Designing a nanobody against a DUF1292 domain protein

The target is a DUF1292 domain-containing protein from Bacteroidota, and the sequence used here may be one domain of it. The site is mostly a strand surface, including K7, Y9, E14, L16, I32, S33, G36 and K37. It is bordered by loop residues E11, A34 and E63 and helical residues E65 and D66.

Target sequence: MNEVFVKKYWEEEEVLFYIHFQNGTAVAQIEISAEGKLFLSVDGPGDENAMLYDQPLSDLDLEEEDFISKEEFEEVWSEKG

The binder is a 112-residue nanobody, starting from this sequence: EVQLVESGGGLVQAGGSLRLSCVASGIDIAGNVLAWYRQPPGNERDWVATIYDDKTKYADSVKGRFTVSRDNAKNTLYLQMNSLEPEDTATYYCWDYQNRIWGQGTLVTVSS

Structure prediction before any mutation:
Amino acid sequence: MNEVFVKKYWEEEEVLFYIHFQNGTAVAQIEISAEGKLFLSVDGPGDENAMLYDQPLSDLDLEEEDFISKEEFEEVWSEKG
Amino acid sequence: EVQLVESGGGLVQAGGSLRLSCVASGIDIAGNVLAWYRQPPGNERDWVATIYDDKTKYADSVKGRFTVSRDNAKNTLYLQMNSLEPEDTATYYCWDYQNRIWGQGTLVTVSS
Repeated sequence: MNEVFVKKYWEEEEVLFYIHFQNGTAVAQIEISAEGKLFLSVDGPGDENAMLYDQPLSDLDLEEEDFISKEEFEEVWSEKG
Repeated sequence: EVQLVESGGGLVQAGGSLRLSCVASGIDIAGNVLAWYRQPPGNERDWVATIYDDKTKYADSVKGRFTVSRDNAKNTLYLQMNSLEPEDTATYYCWDYQNRIWGQGTLVTVSS
């Protein structure tokens, strides 16, 4: 299983995204903004106002700095309440 | 335990310059996504600028006039504001995305 974790700031939305990809498909996502923090996953309940990133990993315009460790992702994910 | 403290605000004439500082204590801001927001009197808090790794991003209304930077050795975020206009009058806040904390704010008043 190919696991990739990214952290990317999206200035148009003023949101810091953490995204977990498995085999190029997003399976978990954290959105941090001035308004709060949101956790999404394929196995979680839906949210009318938010959805997982729906494009393949290869479609993101990523730089080397955007890749993070599993440990970094899971540390933030563990704040899920 | 983590605290952000802004300073450098004040009264300035239109066309003038001001440099704001945001000093962090209790946490290291190196590597974090840091932003400036501002709240004009009677209005909502608006995004101003973000610094993220070696990238900076700016709201259209401040591009070319404001510069965000940081000094990791001093654990400090800066906002250099040039060519100030009365519309820049606001309380300016720093924000750390990873720690999800705000500073207390510093008031900037730009007189015509």

Numbering is sequential along each chain and follows no antibody scheme. Every structure and binding outcome here is computed from models of the complex, not measured. Each step mutates the running best, initially the starting design, and is compared with it.

Step 1 is R100→Q, in CDR3. The arginine lies against the target's I32 and K37, close to the lysine's positive charge. With R100→Q, predicted affinity stays about where it was. Glutamine hydrogen bonds to the backbone of target S33 and rests on G36 and K37, while binder Q98 trades its contact with target L16 for a backbone hydrogen bond to K37. The gains and losses may cancel, and the mutation is not kept.

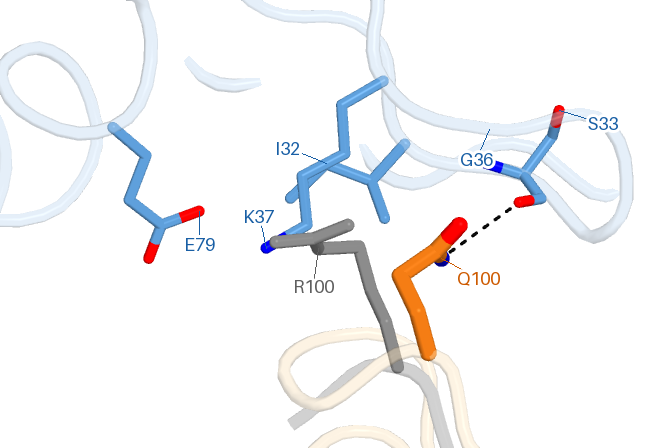
R100→Q near target I32, S33, G36 and K37, with the old side chain gray, the new one orange and target residues blue. Dashes in these pictures mark polar contacts in a single prediction; the text goes by what most predictions agree on, which may be fewer bonds.

Step 2 is D54→R + Q98→L. In CDR2, D54 sits near the like charge of target E65; in CDR3, Q98 touches target L16. Modeling suggests that the binder loses much of its affinity, and the pair is dropped. An opposite charge for E65 and a hydrophobic partner for L16 both sound reasonable, but no reliable complex emerges, and neither mutation can be blamed alone.

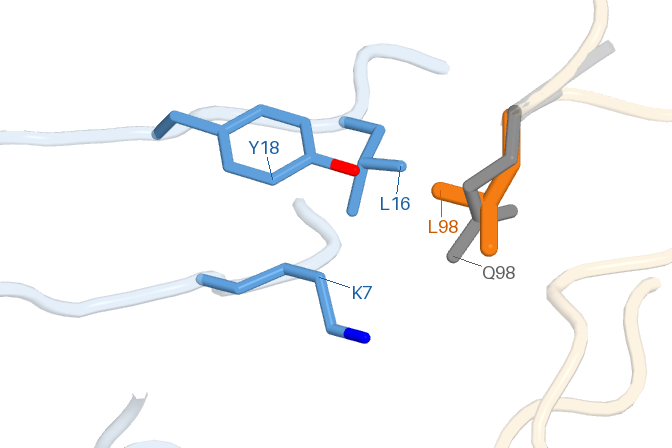
Q98→L, overlaid on the earlier pose, with target K7, L16 and Y18.

Step 3 is Y97→F. This CDR3 tyrosine contacts target Y9, E14, L16, I32 and S33, and hydrogen bonds to Y9 and the backbone of E14. Set against the running best, the variant's predicted affinity comes out far behind. Its placement on the target is uncertain. Phenylalanine lacks only the hydroxyl, so that group's hydrogen bonding probably helps anchor the ring.

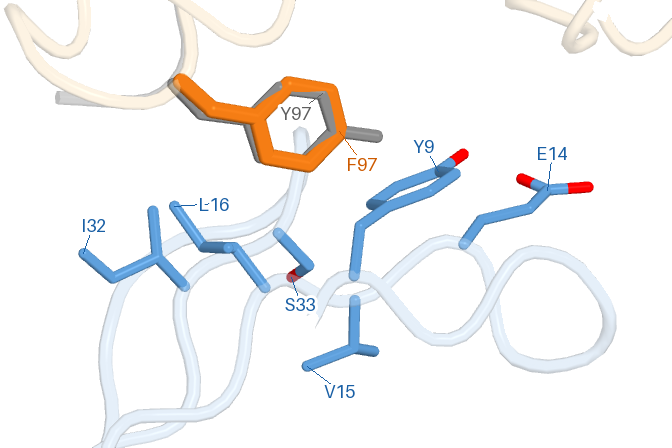
Y97→F among target Y9, E14, L16, I32 and S33.

Step 4 is W95→Y, at a CDR3 tryptophan resting on target A34. The mutation is predicted to weaken binding greatly, and the model settles on no clear binding mode. So small a contact hardly explains this; the indole may also support the binder's own surface.

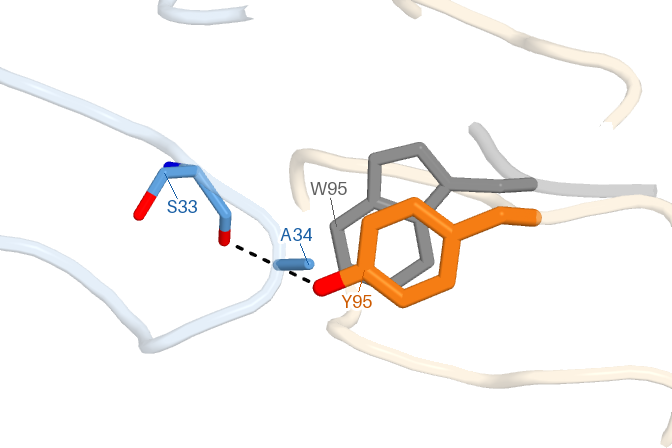
W95→Y beside target S33 and A34.

Step 5 is D53→R + W95→Y. Binder D53, in CDR2, lies near the like charge of target D66, and W95 covers A34. The predicted affinity is much worse, again without a dependable pose. W95→Y does this by itself, so we learn only that arginine at 53 does not rescue it. The starting design remains the running best.

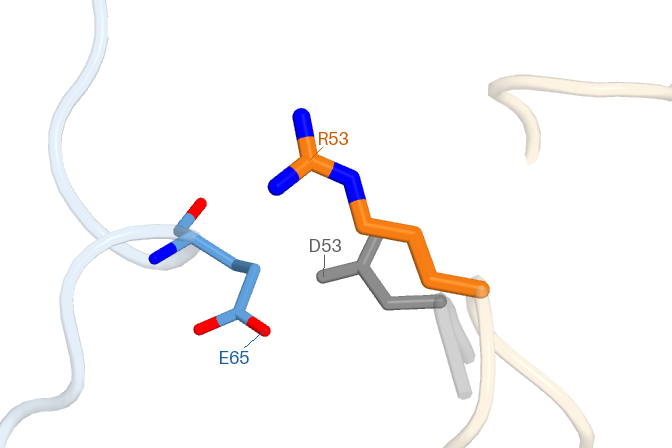
D53→R, overlaid on the earlier pose, near target E65.

Step 6 is K57→Y. This CDR2 lysine lies along target E11 and forms a salt bridge with it. In the model, the mutation seems to help binding. Tyrosine contacts both E11 and Y9, binder Y52 now reaches target K7, and D53 is no longer close to D66. A ring against Y9 may be worth more than a salt bridge that competes with water. K57→Y enters the running best.

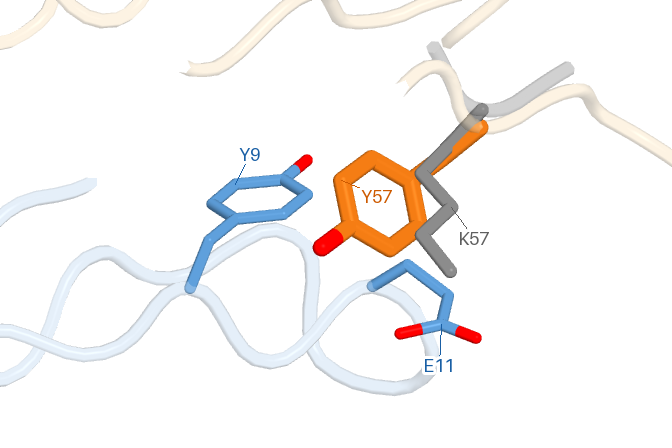
K57→Y with target Y9 and E11.

Step 7 is Y57→K + R100→G. Y57 touches target Y9 and E11, and R100 now lies across I32, G36 and K37. With both mutations, predicted affinity falls. The salt bridge to E11 returns, but position 57 loses Y9, binder Y52 loses K7, and glycine makes no lasting contact. Undoing the previous gain could account for the drop, so the cost of glycine is unknown.

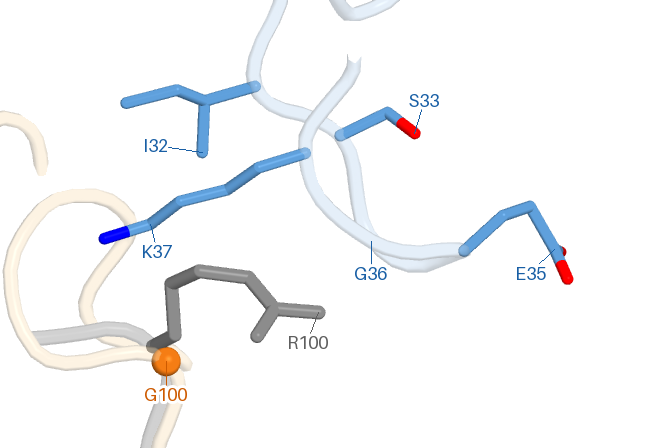
R100→G near target I32, S33, G36 and K37.

Step 8 is W95→T, where the tryptophan now touches target S33 as well as A34. Modeling suggests that the binder loses affinity. Threonine has no stable hold on the target, and the pose shifts. Binder D53 gains a salt bridge to K7, Y52 reaches L16 and Y97 reaches A34, but Y97 stops packing against E14 and L16, and R100 leaves I32. As with tyrosine here, the result suggests that the indole helps seat the binder.

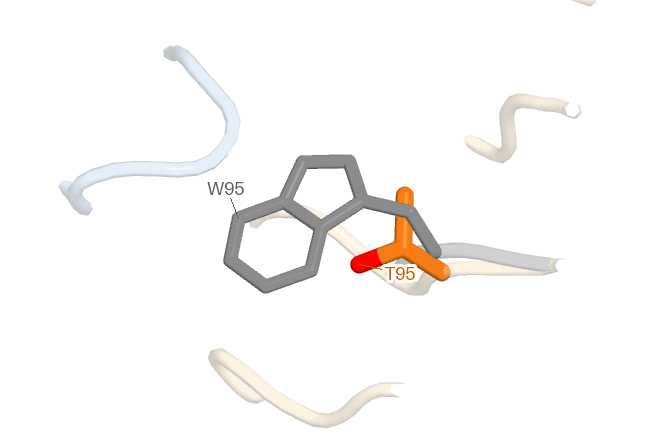
W95→T, with the old binder overlaid on the new pose and no target residue near enough to draw.

Step 9 is T50→R + Y97→G. In CDR2, T50 touches and hydrogen bonds to target Y9, while Y97 keeps its broad contacts, now including V15. The variant's computed affinity comes out far behind the running best, with no trustworthy pose. Losing the whole tyrosine is probably enough, given the effect of losing its hydroxyl, so T50→R cannot be judged separately.

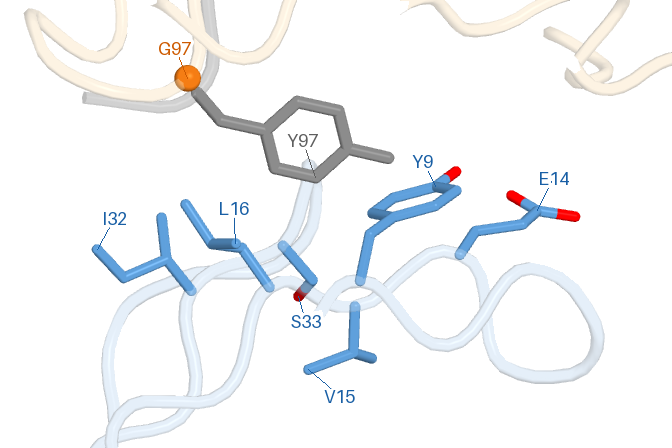
Y97→G, overlaid on the earlier pose, among target Y9, E14, L16 and I32.

Step 10 is Y97→H, at the same tyrosine bonded to target Y9 and the E14 backbone. It is predicted to weaken binding sharply, and the binder's position is again unresolved. Histidine can hydrogen bond but is shorter, so the site likely needs both the ring and the reach of the hydroxyl. The running best still carries only K57→Y.

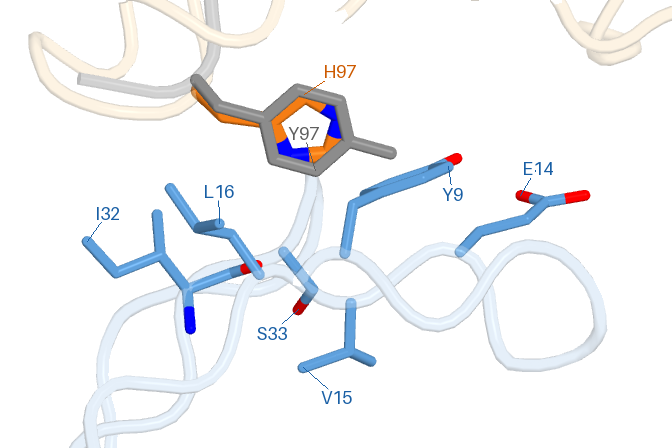
Y97→H among target Y9, E14, L16, I32 and S33.

Step 11 is R100→Q, now alongside Y57. The arginine lies over target I32, G36 and K37. The predicted affinity is improved. As before, glutamine bonds to the S33 backbone and rests on G36 and K37, and binder Q98 gains a backbone hydrogen bond to K37; here Y97 also loses L16. A neutral amide plausibly suits exposed backbone beside a lysine, though the contacts do not explain why it helps only in this background. R100→Q joins the running best.

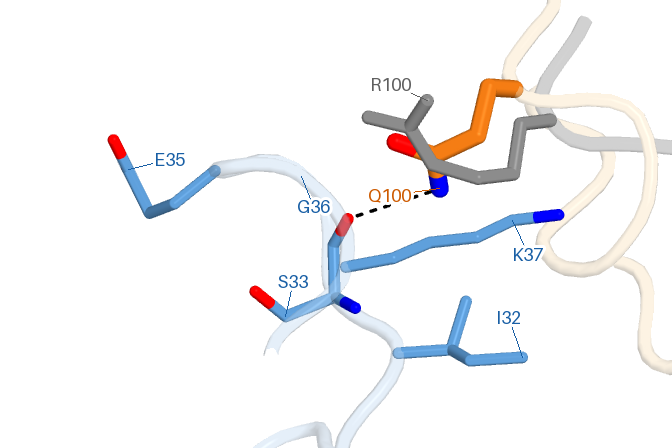
R100→Q with target I32, S33, G36 and K37.

Step 12 is Y57→W, replacing the ring that lies on target Y9 and E11. The mutation seems to hurt modeled binding badly. The binder takes a different pose, with tryptophan against Y9, I32, S33 and A34 and bonded to the E14 backbone. That is largely the patch Y97 occupied, so the larger ring may favor a competing, poorer arrangement.

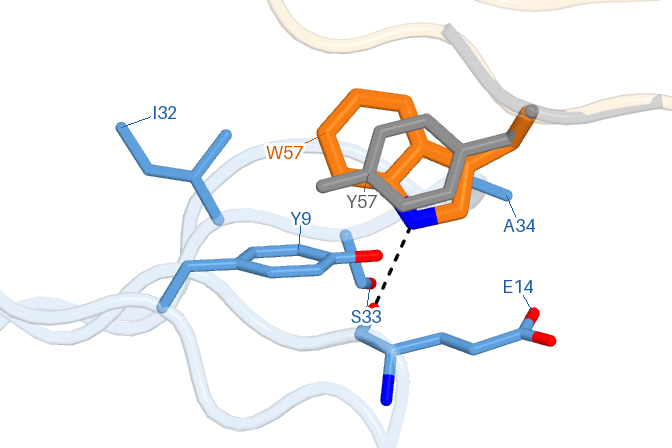
Y57→W, with the old binder overlaid on the new pose, near target Y9, E14, I32, S33 and A34.

Step 13 is Y57→L, again at the contact with target Y9 and E11. With leucine, predicted affinity falls steeply, and no convincing complex forms. Hydrophobicity alone appears insufficient. Tyrosine and lysine are both longer and have polar tips, which may suit the neighborhood of E11.

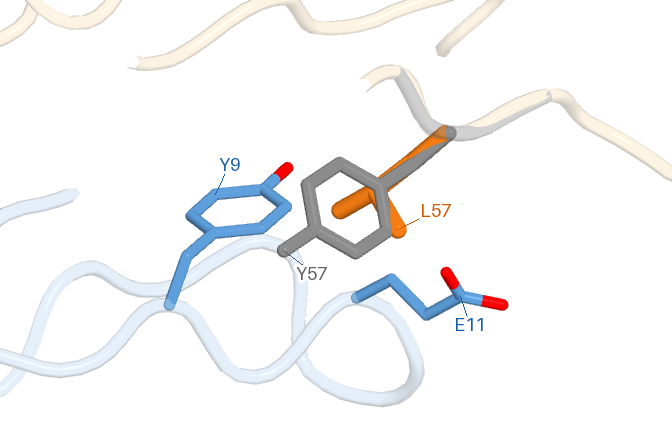
Y57→L, overlaid on the earlier pose, with target Y9 and E11.

Step 14 is Y52→E, at a CDR2 tyrosine touching target K7 and Y9. Modeling suggests that the binder roughly retains its affinity. Glutamate only grazes K7, Y9 and L16, and forms no salt bridge with K7. The ring here seems dispensable, but the running best is unchanged.

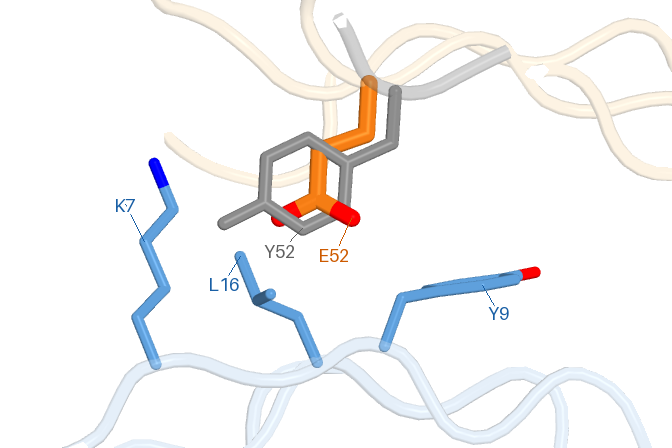
Y52→E near target K7, Y9 and L16.

Step 15 is G31→T + Y57→N. In CDR1, G31 just brushes target K7, while Y57 lies on Y9 and E11. The variant's predicted affinity comes out far behind the running best. Threonine still only brushes K7, and asparagine still touches Y9 and E11. Binder Y52 gains a hydrogen bond to the K7 backbone, and W95 loses S33. These small changes do not explain so large a drop. Losing the ring at 57 is a plausible cause, but G31→T may contribute.

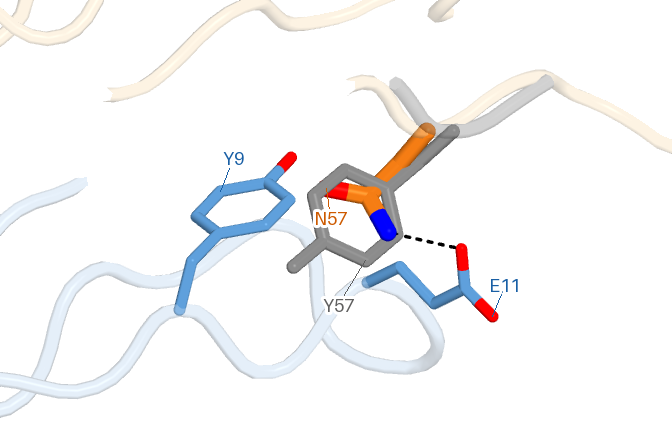
Y57→N with target Y9 and E11.

Step 16 is Y52→K + Q98→E. Y52 touches target K7 and Y9, and Q98 has a backbone hydrogen bond to K37. The pair is predicted to strengthen binding. K52 forms a salt bridge with target D66, lies along K7 and bonds to its backbone. E98 forms a salt bridge with K7 and keeps the bond to K37. Elsewhere, the binder's G31 gains a backbone hydrogen bond to K7, W47 bonds to Y9 and D53 touches E65, while V33 leaves Y9 and W95 leaves S33. Complementary charges probably help, though the credit cannot be divided. Both mutations are kept.

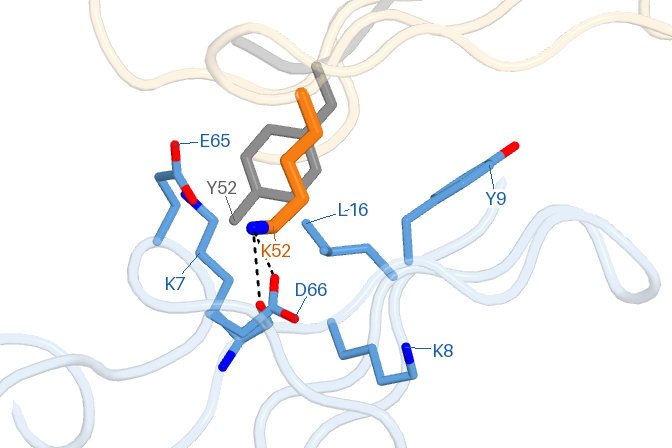
Y52→K with target K7, Y9, E65 and D66.

The best design overall carries Y52→K + K57→Y + Q98→E + R100→Q. It is predicted to bind far better than the starting design, with a confidently modeled interface.

Final sequence: EVQLVESGGGLVQAGGSLRLSCVASGIDIAGNVLAWYRQPPGNERDWVATIKDDKTYYADSVKGRFTVSRDNAKNTLYLQMNSLEPEDTATYYCWDYENQIWGQGTLVTVSS

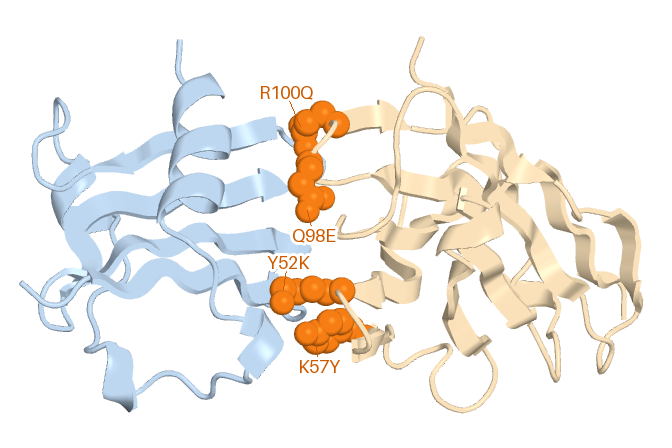
The final complex, with the target pale blue, the binder pale orange and side chains that differ from the start as orange spheres.

The predictions favor a binder built around the target's Y9 and the neighboring strand surface. They call for tyrosine at binder position 97, bonded to Y9 and the E14 backbone, tryptophan at 95 over A34, and tyrosine at 57 across Y9 and E11. The binder's Y37, W47 and T50 add hydrogen bonds to target E14 and Y9, and K55 pairs with E63, though none is tested alone.

Around this core, the models favor glutamine at 100 against the backbone of target S33 and G36, at least when Y57 is present. They also favor, as a pair, lysine at 52 for target D66 and glutamate at 98 for target K7. They disfavor phenylalanine or histidine at 97, tyrosine or threonine at 95, and tryptophan or leucine at 57. At these three positions, even swapping one aromatic ring for another is predicted to be costly.